# Designing a minibinder for a FAR-17a/AIG1-like protein

The target is a FAR-17a/AIG1-like protein from Cunninghamellaceae.

Target sequence: MATTDKPFTRYLSFTLNAFGLVSNLATLYTVHFVYANPFAQGFGGHFQYLTILALSWATVAFAINMVRCFSPAALPVMYEVVYHIATPLEALVSLLYWGMVYVDPHLLVPKGVEPIPFIVDAALHLNPTVILWTDFLLLNQDFKRSWRHTGYIYLFAVGYYFWSWLCQIKNGYWPYPFLEAFKAPWQRVAFYVGSGTMSWLVYEAGALIHAAKLRAQAMAKSKLA

Starting binder sequence: MSDDDLDEKKKKLEKQADITREFFKKRPPGVPRILQLVDNLLDKVVENGGSDDSDSFYFYFYI

Structure prediction before any mutation:
Amino acid sequence: MATTDKPFTRYLSFTLNAFGLVSNLATLYTVHFVYANPFAQGFGGHFQYLTILALSWATVAFAINMVRCFSPAALPVMYEVVYHIATPLEALVSLLYWGMVYVDPHLLVPKGVEPIPFIVDAALHLNPTVILWTDFLLLNQDFKRSWRHTGYIYLFAVGYYFWSWLCQIKNGYWPYPFLEAFKAPWQRVAFYVGSGTMSWLVYEAGALIHAAKLRAQAMAKSKLA
Amino acid sequence: MSDDDLDEKKKKLEKQADITREFFKKRPPGVPRILQLVDNLLDKVVENGGSDDSDSFYFYFYI
């Protein structure tokens, strides 16, 4: 039985991506209207931060995936750009954030400041990754590795560097306190390039795992035939 | 919630606002308007957080 003849898989993908879309929109509402963030004051607001940019890209990716459940050929350019930026980007956010929390949470939150509830923290820094990668590894049959995806990942990193630079020009400080500790501009550039490279390596690891999944599916199908 | 509990909650929130305010002061000088906007936000959060119904405002940071 061909995987394209499985309406159950399309139903699962639609439901998963609908949950992701609703969860992301609720999270964006909460961080803007319910919680205060002093770092969101000034030029760029919440969009100064990688977490919010990644959440926004993932929200669009969820919407694209829902449309493509009804029409698999729909939105081919948006799918190629947005899905393949969002998926490694959300994983990068999760790795960076929870890595920093593990090493030294005071890199992000001053001593004496009460952290947000874990459920909101996870909605910002974990759940979009879990949802996107569940879809990517278990439900997505359209994925093909491409050097164009590498280009999109690095174009995002370059674009984010210049956006961050613009924000610091207008606000008088970089979005993240640790960026201000660097003594030279090349150190900040190296950080952004390194983060883009980390996102790319996550993409390549995912591509290898996805290819292995497709091979295992093909072997199982040939045994049944 | 008792009057003592509400007072303690407000004092805790004021302390968190003071820590946040000092954090922004110690960073390289920003545009003075940004510091005023942060000050205004923190004052609003402290004022709103002093009621029985106010668990809706948290100071938080994200990457």

Every structure and every effect of a sequence change described here comes from computational prediction, not from measurement.

## The first helix and the loop that follows

The binder substitution F24H is predicted to impair binding. In the starting design, Phe24 lies against the target's Pro38 and Phe39, a nonpolar surface that probably suits the smaller, more polar histidine less well. The mutant cannot be placed reliably, so its contacts are unknown.

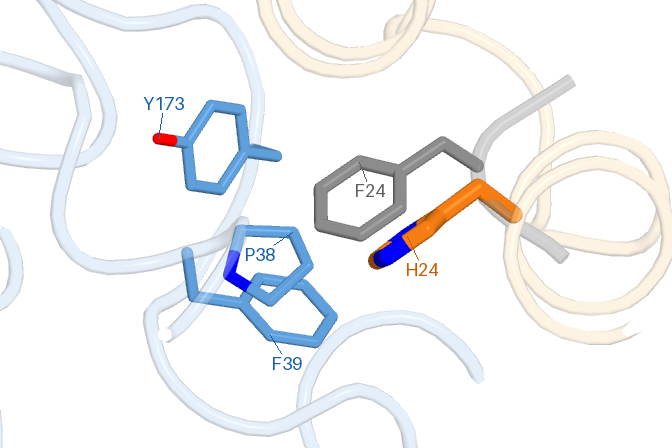
F24H beside target Pro38, Phe39 and Tyr173, with the old side chain gray, the new one orange and target residues blue. Throughout, dashed lines are the polar contacts of just the one model drawn; some don't hold up in repeat predictions, and the text doesn't count them.

A mutant combining R27I and Y62H also scores below the starting design. Binder Arg27 forms a salt bridge with target Glu180 and a hydrogen bond to the Trp174 backbone, neither of which an isoleucine side chain can make. Tyr62, in the binder's tail, hydrogen-bonds to target His46 and rests against Tyr49, Thr51 and Ile52. The mutant's pose is uncertain, and either substitution could be responsible.

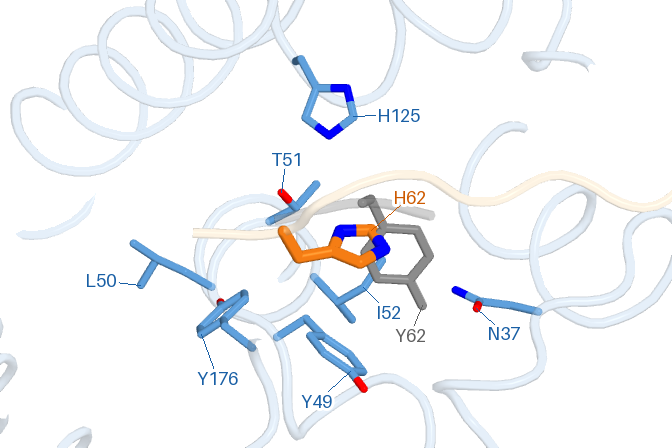
Y62H laid onto the earlier pose, near target Tyr49, Thr51 and Ile52.

Q16E together with V31K is predicted to improve binding. On the first helix, Glu16 keeps the contact with target Val113 and adds a hydrogen bond to the Glu114 backbone, despite the nearby like charge. In the loop, Val31 touches only target Asn171, whereas Lys31 also reaches Lys170 and forms a backbone hydrogen bond with Asn171. Either gain may matter, and both substitutions carry forward in what is now the current lead.

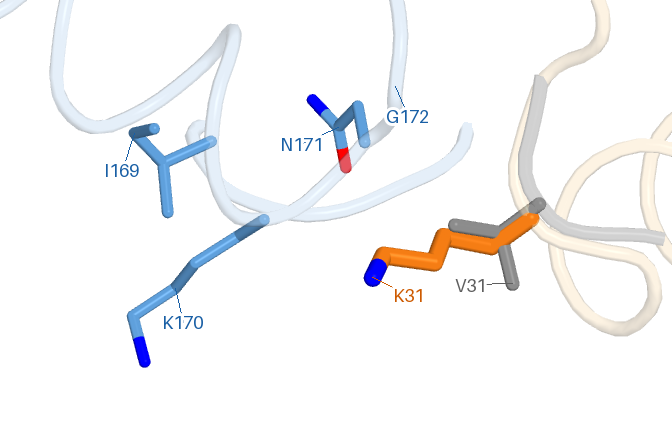
V31K beside target Lys170 and Asn171.

With K31L and Y62E, the design is predicted to bind far worse. Leucine removes the binder loop's charge near target Lys170 and Asn171, while glutamate removes the tail's ring beside His46, Tyr49 and Ile52. No dependable pose emerges to show which matters more.

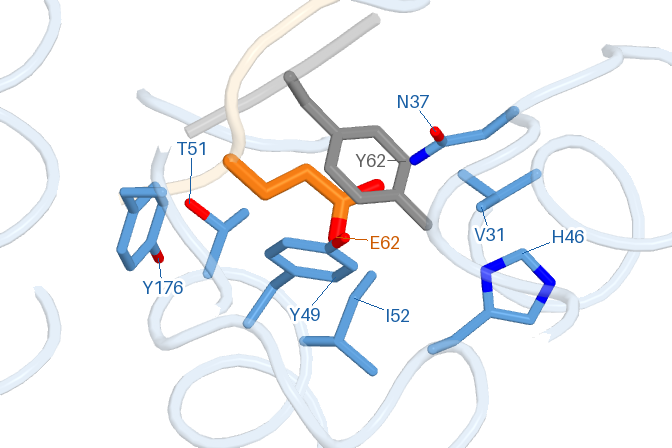
Y62E near target His46, Tyr49 and Ile52.

Y60T, in the tail, scores about level with the current lead and is not kept. Threonine loses the tyrosine's contact with target Ile116 but retains Tyr35 and the backbone hydrogen bond with Ala36. The ring therefore seems dispensable here.

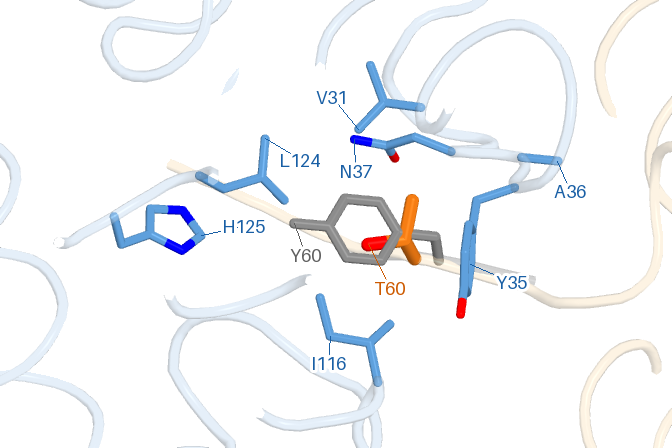
Y60T near target Tyr35, Ala36 and Ile116.

P28W is computed to be favorable and joins the current lead. Where the loop's proline touches only target Glu180, tryptophan settles against Phe39, Tyr173, Tyr176 and Pro177 and hydrogen-bonds to the Trp174 backbone. Binder Arg27 gives up its own bond to that backbone, and Lys31 gains a salt bridge with target Glu180. A broad ring system plausibly suits this cluster of aromatic and proline rings.

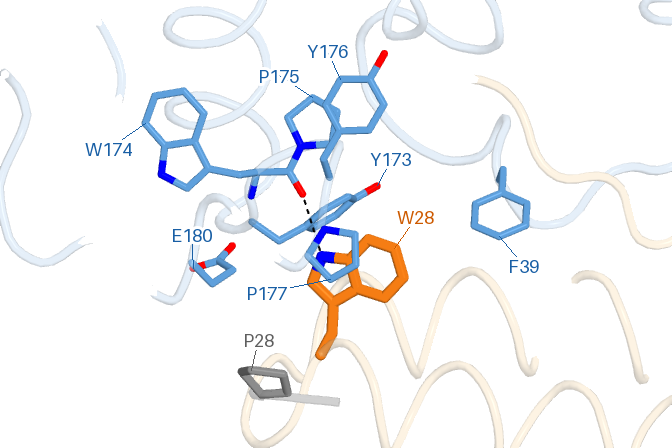
P28W among target Phe39, Tyr173, Tyr176 and Pro177, with the old binder laid onto the new pose.

## Helix packing and the C-terminal tail

The pair I19V and V38L scores below the current lead. On the first helix, the shorter Val19 keeps target Pro110 and Val113 but loses Gly112. On the second, Leu38 meets target Pro38 just as valine does. Binder Thr20 and Phe23 also lose contact with target Pro38 and Phe39, respectively, suggesting a less snug first helix.

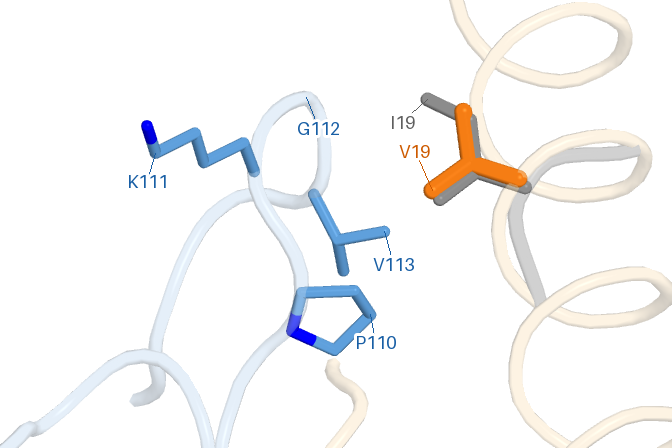
I19V beside target Pro110, Gly112 and Val113.

Combining K31R with Y62F is computed to be strongly unfavorable. Arg31 preserves the salt bridge with target Glu180 but loses Tyr173. Phe62, lacking a hydroxyl, has no hydrogen bond to target His46 and only grazes its neighbors. That missing polar anchor is a plausible cause, although the substitutions are not tested separately.

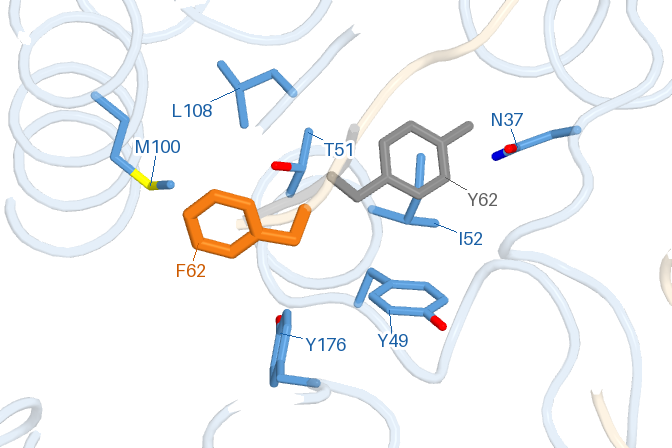
Y62F near target Tyr49, Thr51 and Ile52.

L41V with S56F leaves predicted binding essentially unchanged. On the second helix, Val41 keeps target Gln41 but no longer reaches Ala36 or Pro38. Position 56, in the tail, only brushes the target as either serine or phenylalanine. New contacts from binder Leu37 and Tyr62 may offset the loss, and neither substitution is kept.

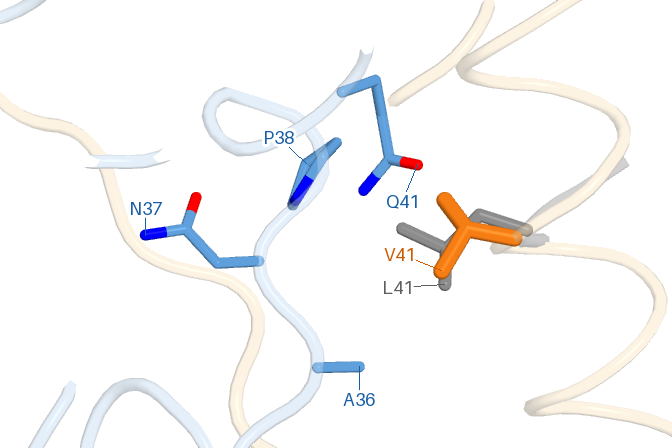
L41V near target Ala36, Pro38 and Gln41.

I63N is predicted to impair binding severely. The binder's terminal isoleucine nestles against target Leu96, Tyr97 and Met100 while its backbone pairs with those of Leu50 and Thr51. Asparagine loses both the packing and the pairing, though its backbone still hydrogen-bonds to the Thr51 and Tyr176 side chains. A polar amide is probably a poor match for this greasy site.

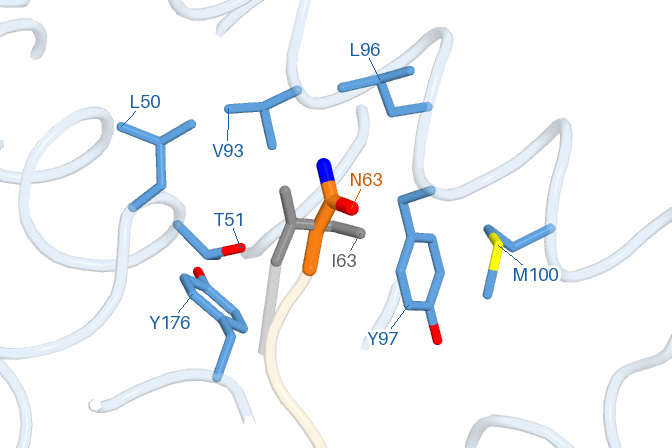
I63N near target Thr51, Leu96, Tyr97 and Met100.

The mutant carrying R33F and I63M scores far below the current lead. Met63 reproduces the isoleucine's contacts, but Phe33, on the second helix, scarcely meets target Asn171, which arginine lies against. The contacts of binder Thr20 and Phe23 with target Pro38 and Phe39 disappear again. These changes hardly explain so large a drop, and methionine cannot be assumed harmless.

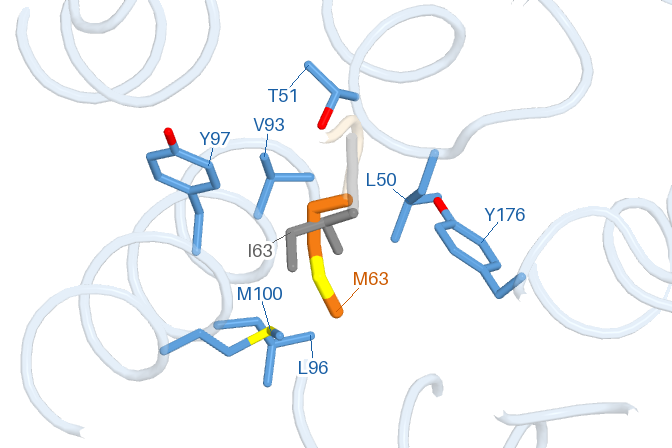
I63M near target Leu96, Tyr97 and Met100.

## The second helix and its neighbors

I34V is computed to be roughly neutral and is not adopted. Both binder side chains rest on target Tyr173, so a slightly smaller branched residue appears sufficient.

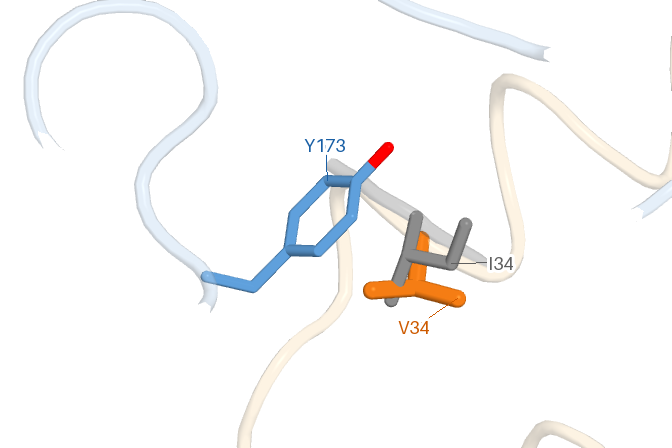
I34V beside target Tyr173.

On its own, R33H is predicted to bind worse. Histidine makes only marginal contact with target Asn171, and binder Thr20 and Phe23 once more lose target Pro38 and Phe39. New contacts from binder Arg27 and Lys31 do not compensate. Arginine's long, flexible side chain may fit this polar edge better than a ring.

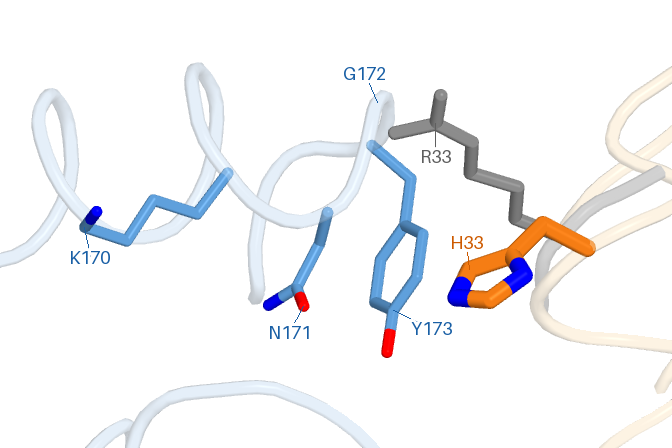
R33H near target Lys170, Asn171 and Tyr173.

I34W is computed to be highly unfavorable. Tryptophan keeps the isoleucine's contact with target Tyr173 and even adds a hydrogen bond to it, so the contacts do not explain the result. Since valine is tolerated, excess bulk is a reasonable guess.

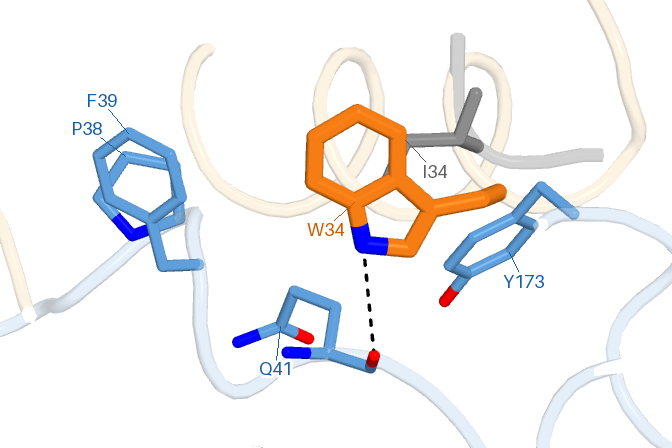
I34W near target Pro38, Phe39, Gln41 and Tyr173.

L37Q and Y60F together score about the same as the current lead, which stays in place. Gln37 keeps target Gln41 and adds a hydrogen bond to Tyr173. In the tail, Phe60 retains target Asn37 and Ile116 and adds the target's Val31 and Tyr35. Extra contacts need not improve a prediction.

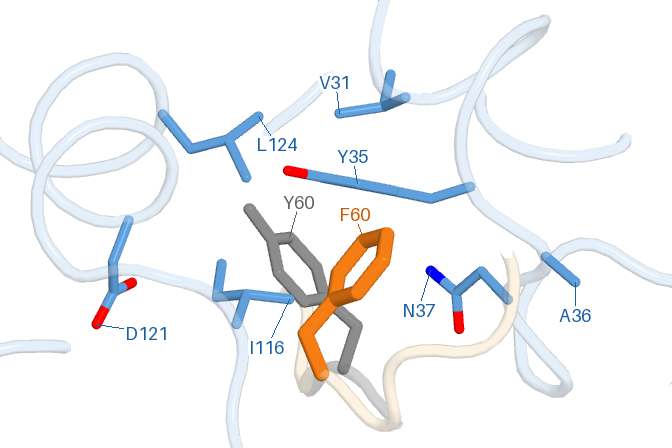
Y60F among target Val31, Tyr35, Asn37 and Ile116.

L41F paired with Y62E is predicted to bind better, and both enter the current lead. Phe41 covers target Ala36, Pro38 and Gln41, as leucine does, and extends to Asn37. Glu62 keeps the His46 hydrogen bond and the Tyr49 contact, trading Thr51 and Ile52 for Phe39. Y62E also appears in the much lower-scoring mutant with K31L, so its effect may depend on context, or K31L may account for that drop. Neither substitution here can take sole credit.

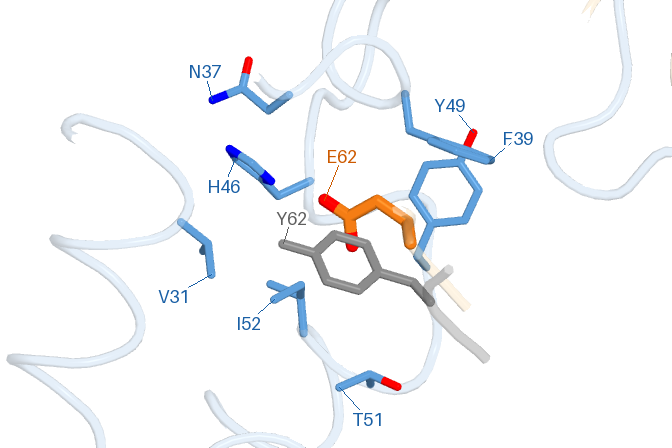
Y62E near target Phe39, His46 and Tyr49.

R33I with the reversion F41L scores below the new lead. Ile33 only skims target Asn171 and Tyr173, and Leu41 gives up the contact with Asn37. Both losses could contribute, and the first echoes the other replacements of binder Arg33.

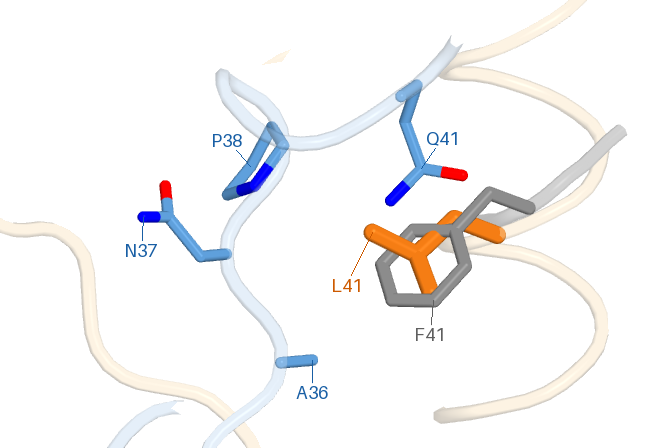
F41L beside target Ala36, Asn37, Pro38 and Gln41.

F24A combined with F59D is predicted to bind much worse. Ala24 still touches target Phe39 but loses Pro38. In the tail, Asp59 forms a backbone hydrogen bond with target Ala36 but loses the phenylalanine's packing against Ala36 and Val113. The binder shifts, Trp28 leaves target Tyr176, and Tyr58 loses its backbone bond with Ala36. Removing both rings probably takes away nonpolar support that holds the pose.

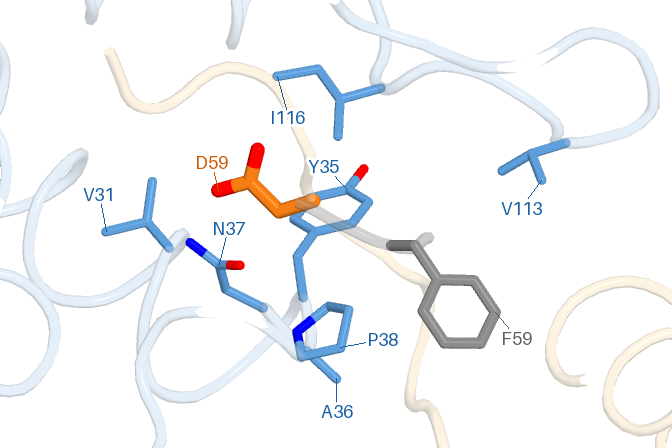
F59D near target Ala36, Pro38 and Val113.

## The whole interface

The best design carries Q16E, P28W, V31K, L41F and Y62E. It scores far above the starting design, and its interface is predicted with confidence.

Final binder sequence: MSDDDLDEKKKKLEKEADITREFFKKRWPGKPRILQLVDNFLDKVVENGGSDDSDSFYFYFEI

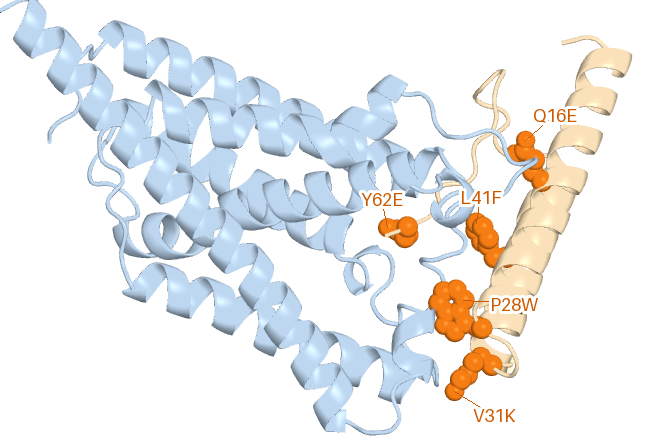
The final complex, with the target pale blue, the binder pale orange and side chains that differ from the start as orange spheres.

The predictions favor large nonpolar side chains around the target's Ala36–Phe39 loop. Binder Phe24 covers Pro38 and Phe39, while Trp28 links Phe39 to Tyr176 and Pro177. Phe41, Phe59 and Ile19, which lies along target Pro110–Val113, also appear useful, though the evidence comes from paired substitutions. At the terminus, the predictions favor Ile63 against target Tyr97 and Met100, with its backbone bonded to Thr51.

The favored polar residues are Arg33 beside target Asn171 and, less certainly, Glu16 near the Glu114 backbone, Lys31 opposite Glu180, and a residue at position 62 that can hydrogen-bond to His46. Position 34 suits a compact branched side chain, while position 60 accepts varied ones.

The predictions argue against histidine at position 24, asparagine at 63, tryptophan at 34 and replacing Arg33, and against stripping the rings from positions 24 and 59 together.